Mutating a minibinder against an Alcaligenaceae HIT family protein

The site posed a mixed chemical problem: a strand edge offering backbone hydrogen bonds, charged side chains of both signs around it, and a partly nonpolar helix alongside. It belonged to a HIT family protein from Alcaligenaceae, and the starting binder had 85 residues. All structures and binding changes described here were computed, and none was measured.

Target sequence: MDFSPDCPLCTANPDTLLWRDDKLRIIRVDEPRYPGYLRIVWQRHKAEMTDIDPMDRLHLMRTVFQVERLQRTLLRPDKINLASLGNQVPHLHWHLIPRWRGDPCFPDAVWAPPRHDPARAAAWSHACEALAPHVERLHLALSTRGPAAEPPRA

Starting binder: MKLSFKVKDSIIEIEVAKPAEGYLRVSIKHYVDGKFKAEQSQVIKSESTPLVVYGKDKFYKLNVKGLSEEEVAEKIKEILLKALS

Folding the sequences together gives this model.
């Protein structure tokens, strides 16, 4: 099925769109606690990686790796989490989530309950403020040059 | 606001919209030899954030403060005509 009217990912949201081609799009996730969080969304309503042809799988995964490289270079996180889940929204997409040891859920997945520690939360809030210009640089690189953008030298 | 023009083997389609008060959304679609290549999109705070336009090998910064959607689209066209010629 190439479109489902009840699927929130079938129609692009222009307010979060950074870049697209004819097969996929890269969107920002506006989650202040996880700076640099991105999704790569397949254009057509497909459920699984094996529902798209082999060349499209390669194109999608190449795009994921290109975007991860930009996230690593511009944000320098402790880890990147790459995940294709879809239990709530079965439209094929990949999460690309920069992680730091101080983020709310580390080492657990971002969907786990956050740690209840006010000092940790305050330190993380300051770290997010420091990361904001770098997140803007990441978004700019994607929105003007796409996933193949060369990261600027430090 | 939508604006379209041709330069060499490219067709460029620019859309400028106001998703909220004080914000602009700018979309640039690029077609080469009649085939869609890509769409690039920015949402900026119009009073404080310059719009960045990528033209081939360099970025151009455009101050959009006080400009209408039409004026923004025309200035992007001017930049890209020069950059892609």
């Amino acid at each position: 099925m190439d479109f489902s009217p009840d699927c929130p990912l079938c129609t692009a949201n222009p307010d979060t769109l950074l870049w697209r081609d004819d097969k996929l799009r890269i969107i920002r996730v506006d989650e202040p606690r996880y700076p640099g969080y991105l999704r790569i969304v397949w254009q057509r309503h497909k459920a699984e990686m094996t529902d798209i042809d082999p060349m499209d799988r390669l194109h999608l995964m190449r795009t994921v790796f290109q975007v991860e490289r930009l996230q690593r270079t511009l944000l320098r996180p402790d880890k990147i989490n790459l995940a294709s889940l879809g239990n709530q929204v079965p439209h094929l997409h990949w999460h690309l989530i920069p992680r730091w040891r101080g983020d709310p859920c580390f080492p657990d997945a971002v969907w786990a309950p956050p740690r209840h520690d006010p000092a940790r939360a305050a330190a993380w809030s300051h770290a997010c403020e420091a990361l904001a210009p770098h997140v803007e640089r990441l978004h700019l690189a994607l929105s003007t040059r796409g996933p193949a953008a060369e990261p600027p030298r430090a | 606001m939508k604006l379209s023009f041709k330069v060499k083997d490219s067709i460029i389609e620019i859309e400028v919209a106001k998703p909220a008060e004080g914000y602009l959304r700018v979309s640039i679609k690029h077609y080469v030899d009649g085939k869609f290549k890509a769409e690039q999109s920015q949402v900026i705070k119009s009073e404080s954030t310059p719009l960045v336009v990528y033209g081939k090998d360099k970025f151009y910064k455009l101050n959009v403060k006080g400009l209408s959607e039409e004026e923004v689209a025309e200035k992007i066209k001017e930049i890209l005509l020069k950059a892609l010629s």

In the starting model, the binder's fourth strand paired with the target strand at Leu18 and Arg20. Its third strand reached target Pro14 and Asp15, while its fifth and sixth lay against the target helix spanning Leu140 to Arg145. Each variant was made from the reference, the best design so far, and compared with it. All mutations were in the binder.

Ser41Lys + Val43Ile was predicted to weaken binding greatly. Binder Ser41 had rested against target Leu17 and shared a backbone hydrogen bond with Leu18, while binder Val43 only grazed target Asp15 and Arg28. The variant could not be placed reliably. A long, charged lysine may have crowded the paired strands, but the two mutations were not separated. The starting design remained the reference.

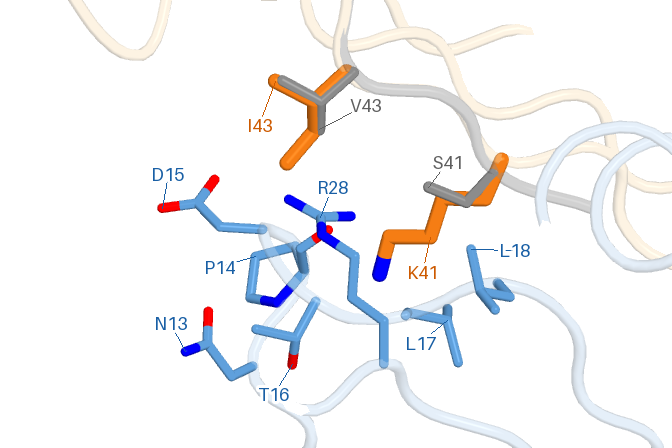
Ser41Lys + Val43Ile laid onto the earlier pose near target Asp15, Leu17, Leu18 and Arg28, with old side chains gray, new ones orange and target residues blue. The close-ups each come from a single predicted structure, whose polar contacts are dashed; the description keeps to bonds found in a majority of the models.

Introducing Val43Gln alone raised predicted binding. The glutamine, on the fourth strand, kept a faint contact with target Asp15 and lost the one with Arg28. A polar amide might suit this charged margin, though the contacts did little to explain the gain. This variant became the reference.

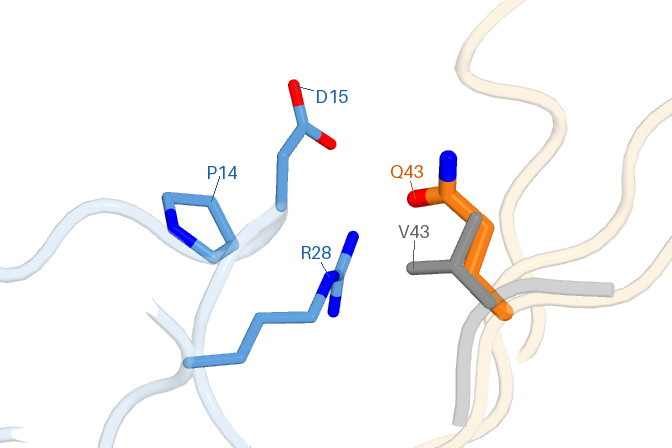
Val43Gln with target Pro14, Asp15 and Arg28.

Ser41Ala sharply weakened computed affinity, and no dependable binding position emerged. Alanine could in principle have kept the backbone bond to target Leu18, so the contacts left the cause unclear. Bulk could not be blamed here, which suggested that the serine hydroxyl itself mattered beside target Leu17. Ser41 was retained.

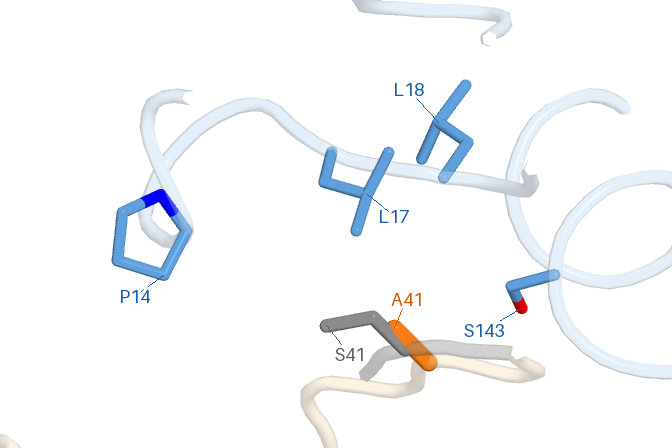
Ser41Ala with target Pro14, Leu17, Leu18 and Ser143.

Following Glu39Tyr, predicted affinity decreased greatly. Binder Glu39, on the fourth strand, had packed against target Leu17 and Arg20 and held Arg20 through both a backbone hydrogen bond and a salt bridge. With tyrosine the binding mode became uncertain, plausibly because a neutral ring could not replace the charge pair. The variant was dropped.

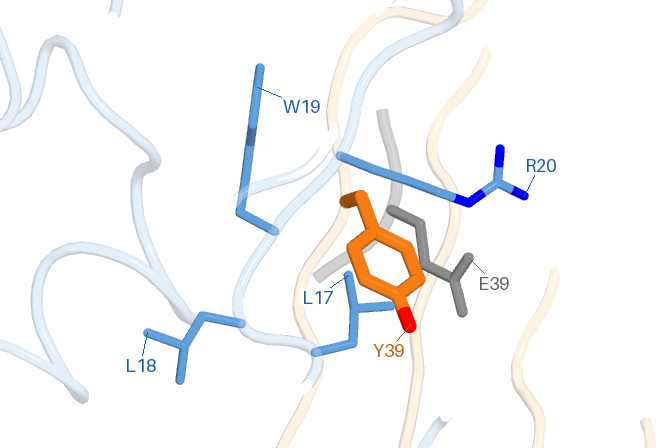
Glu39Tyr laid onto the earlier pose near target Leu17, Trp19 and Arg20.

Ala38Arg was expected to strengthen binding. Both side chains at this fourth-strand position lay against target Trp19, but arginine offered a longer surface and a positive charge, which aromatic rings often favor. That may have outweighed the loss of packing between binder Gln40 and target Thr144. Arg38 joined Gln43 in the reference.

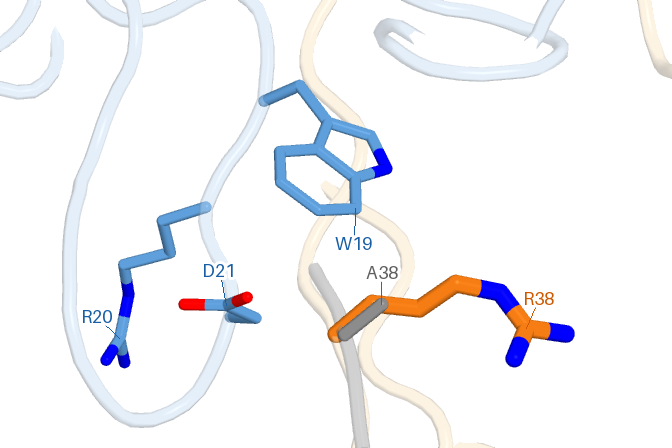
Ala38Arg with target Trp19, Arg20 and Asp21.

Introducing Val52Ile lowered modelled binding. On the fifth strand, isoleucine met target Leu140 and Thr144 just as valine had, but nearby binder Tyr54 lost its contact with Thr144. The extra carbon may have disturbed an already snug fit against the helix. Val52 stayed.

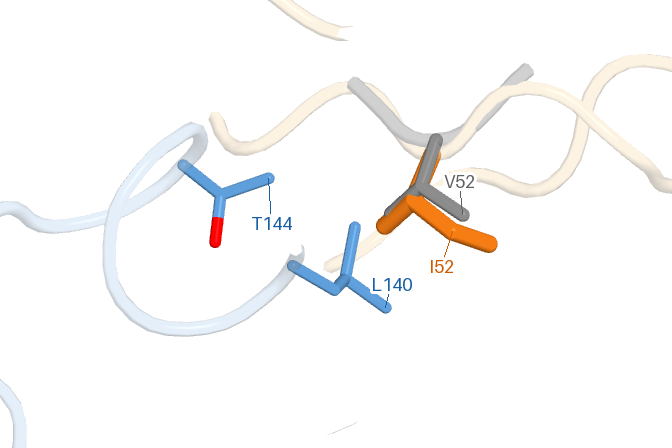
Val52Ile with target Leu140 and Thr144.

Val32Ile left predicted affinity about as it was. Neither side chain at this third-strand position touched the target consistently, so a small nonpolar addition presumably had little to act on. The reference was unchanged.

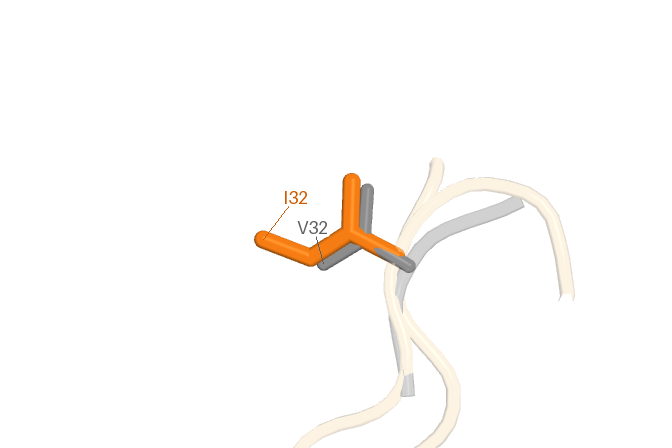
Val32Ile, with no target residue close enough to be drawn.

Following Lys29Phe + Glu39Arg, computed affinity fell steeply. Binder Lys29, on the third strand, had sat near the like charge of target Arg20. Phenylalanine removed that charge, but Arg39 put another in place of the salt-bridging glutamate, and the complex could no longer be modelled with confidence. Charge reversal was the likelier cause, although the mutations were not tested apart. Neither was kept.

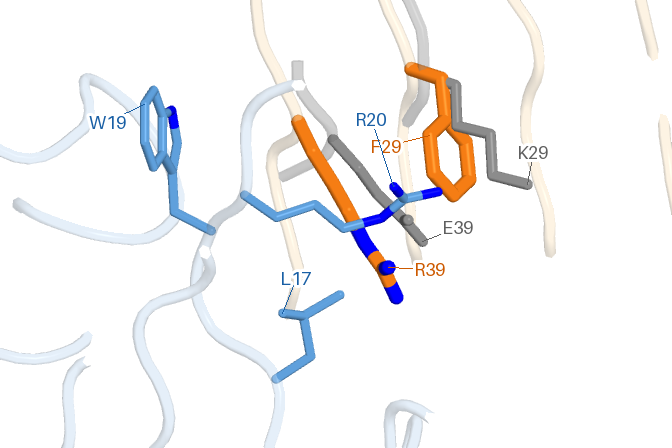
Lys29Phe + Glu39Arg laid onto the earlier pose near target Leu17, Trp19 and Arg20.

Phe36His + Gln43Trp was predicted to weaken binding severely, leaving no trustworthy placement. Binder Phe36, on the fourth strand, had covered target Arg20, Asp21 and Asp22, whereas Gln43 made only glancing contact around target Asp15 and Arg28. Either the smaller, more polar ring at 36 or the bulky one at 43 could have been responsible. Both were discarded.

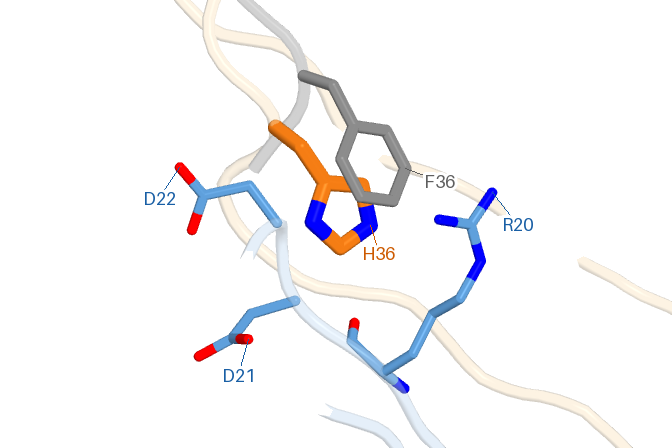
Phe36His from this variant, laid onto the earlier pose near target Arg20, Asp21 and Asp22.

Introducing Glu39Gln greatly lowered expected binding, and the binder's position became doubtful. Glutamine has nearly the shape of glutamate without its charge, making this the cleanest test of the salt bridge to target Arg20. Together with the tyrosine and arginine results, it pointed to a need for negative charge here. Glu39 was retained.

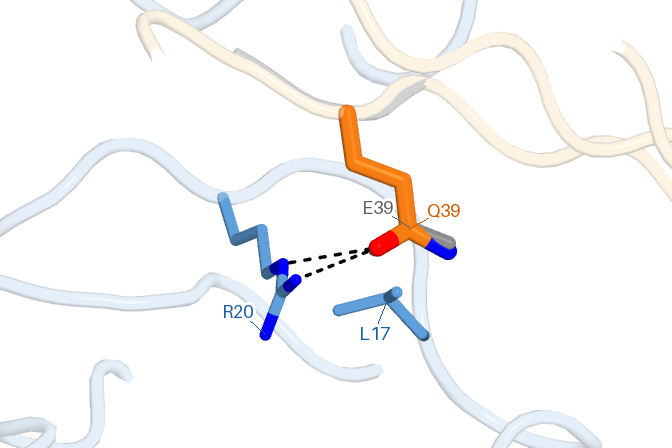
Glu39Gln with target Leu17 and Arg20.

Phe59Leu improved predicted affinity. On the sixth strand, phenylalanine had packed against target Thr144 and Arg145, while leucine in this model touched only Arg145. A smaller nonpolar side chain may have fitted the helix end more easily, but the contacts alone did not account for the gain. Leu59 entered the reference.

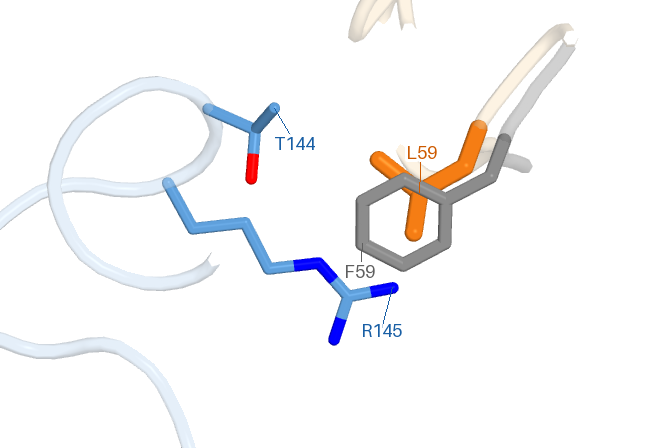
Phe59Leu with target Thr144 and Arg145.

Following Arg25Lys + Val64Ile, modelled affinity decreased greatly. Binder Arg25, on the third strand, had packed on target Pro14 and formed a salt bridge with Asp15. Lysine kept the packing and hydrogen bonded to the Pro14 backbone, but lost the bridge. Binder position 64, in a loop, had no lasting target contact either way. The missing bridge was therefore the more probable cause, though it was not isolated. The pair was dropped.

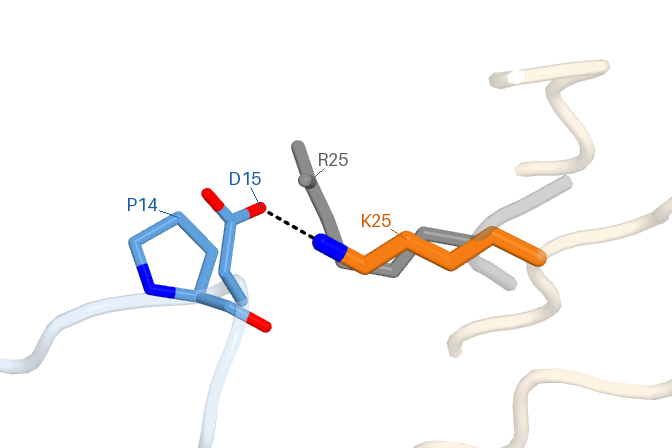
Arg25Lys from this variant, with target Pro14 and Asp15.

Ile11Thr + Gln40Asn was expected to strengthen binding. Binder position 11, on the second strand, made no consistent target contact before or after. On the fourth strand, Asn40 preserved glutamine's packing on target Ser143 and its hydrogen bond to the Thr144 backbone. The shorter amide might have made that bond with less loss of flexibility, but the contacts were unchanged and neither mutation could be credited alone. Both went into the reference.

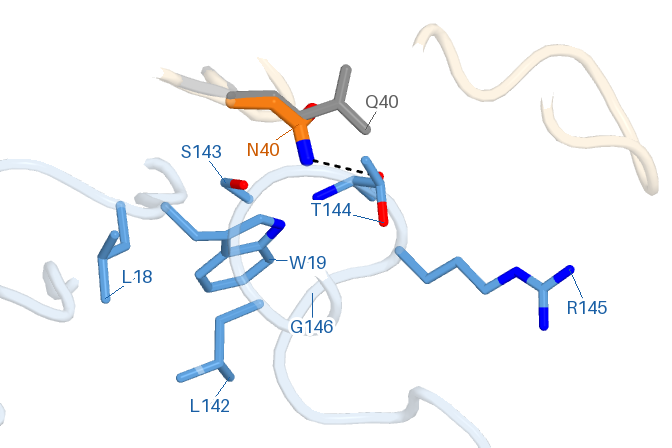
Gln40Asn from this variant, with target Ser143, Thr144 and neighboring residues.

Introducing Phe36Tyr sharply lowered predicted binding, with no convincing arrangement of the complex. The only addition was a hydroxyl on the ring that had covered target Arg20, Asp21 and Asp22. Since histidine had also appeared in a much poorer variant, this patch may prefer a wholly nonpolar ring despite its charges. Phe36 stayed.

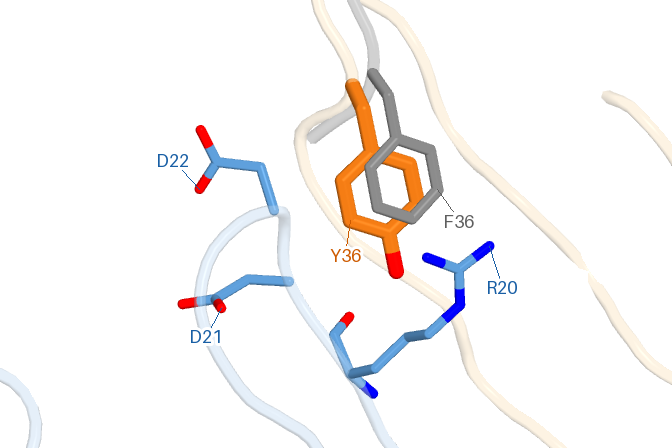
Phe36Tyr laid onto the earlier pose near target Arg20, Asp21 and Asp22.

Gln42Leu + Gln43Glu greatly weakened computed affinity. On the fourth strand, Gln42 had only brushed target Leu140, Ser143 and Thr144, whereas leucine packed on the first two. Binder Arg25 and Ser41 gained hydrogen bonds to the backbone of target Pro14 and Leu17, respectively, while binder Leu59 lost a contact it had with target Thr144 in the reference. Glu43 still skimmed target Asp15 and Arg28, and repulsion from Asp15 might have outweighed the added contacts, although the cause remained unresolved. Neither mutation was kept.

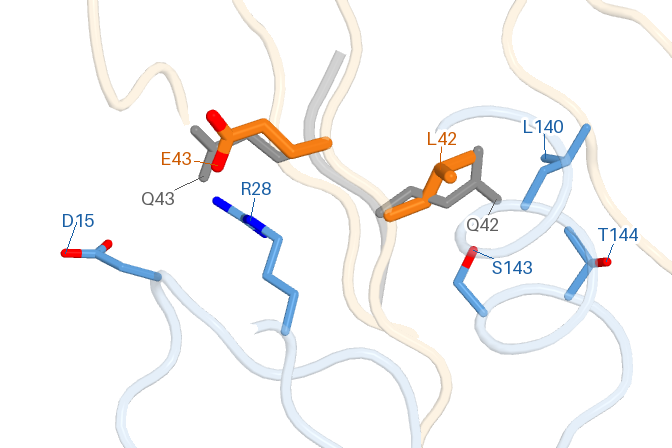
Gln42Leu + Gln43Glu with target Asp15, Arg28, Leu140, Ser143 and Thr144.

Following Gln43Val + Gly55Ala, predicted affinity increased. The restored valine now packed against target Asp15, which glutamine had only grazed. Binder position 55, on the fifth strand, had no regular target contact with either residue, though alanine may have stiffened the strand. Because glutamine had earlier outperformed valine, the gain could have come from Ala55 or from the altered surroundings of position 43. This variant became the reference.

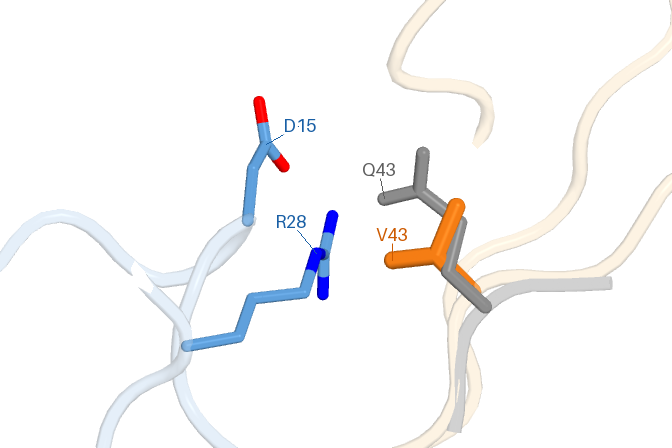
Gln43Val from this variant, with target Asp15 and Arg28.

Arg25Tyr was predicted to weaken binding greatly, and the binder could not be located reliably on the target. Tyrosine could not supply the salt bridge to target Asp15 that arginine had made while lying against Pro14. Alongside the lysine result, this suggested that arginine's reach and forked, charged tip both mattered. Arg25 was retained.

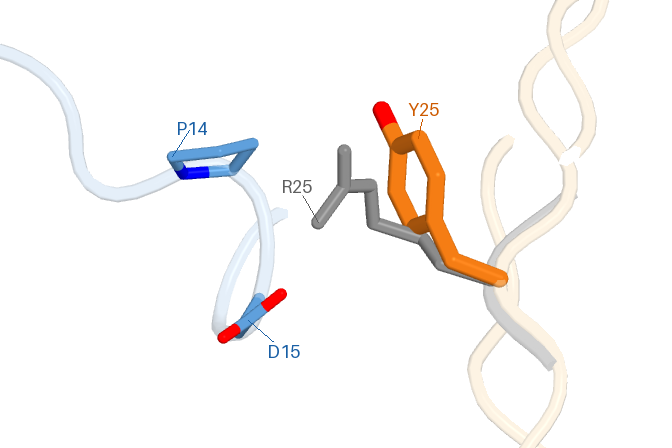
Arg25Tyr laid onto the earlier pose near target Pro14 and Asp15.

The best design overall carried Ile11Thr + Ala38Arg + Gln40Asn + Gly55Ala + Phe59Leu, with position 43 back at its original valine. It was predicted to bind far better than the start, through a confidently modelled interface.

Final binder: MKLSFKVKDSTIEIEVAKPAEGYLRVSIKHYVDGKFKRENSQVIKSESTPLVVYAKDKLYKLNVKGLSEEEVAEKIKEILLKALS

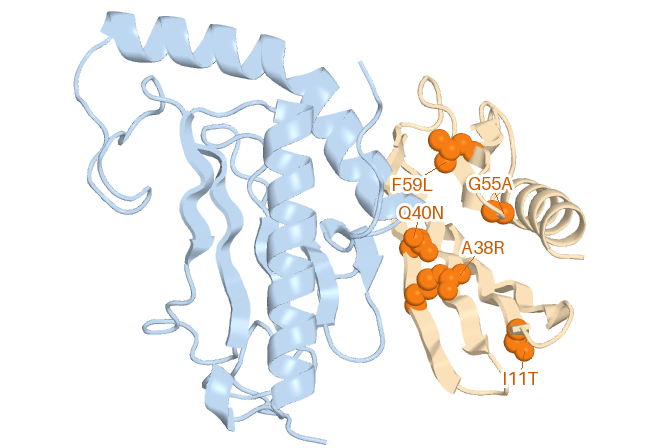
The final complex, with the target pale blue, the binder pale orange and side chains differing from the start as orange spheres.

The predictions favored a binder that paired with the target strand through backbone bonds from Glu39 and Ser41, supported by two salt bridges: binder Glu39 to target Arg20, and binder Arg25 to target Asp15. They favored serine at 41 beside target Leu17, phenylalanine at 36 over target Arg20 to Asp22, and arginine at 38 against target Trp19. Along the target helix, the preferred design used an amide, Asn40, to bond to the backbone of Ser143 and Thr144. It also placed binder Val52 on target Leu140 and Thr144, binder Tyr54 on target Thr144 and Arg145, and binder Leu59 on target Thr144. Position 43 accepted valine or glutamine, depending on context.

The same predictions argued against removing either salt bridge, replacing Ser41, making the ring at 36 more polar, or enlarging Val52. Acidic or bulkier residues at 43 were suspect, though tested only alongside other mutations. Additional contacts did not by themselves mean better predicted binding.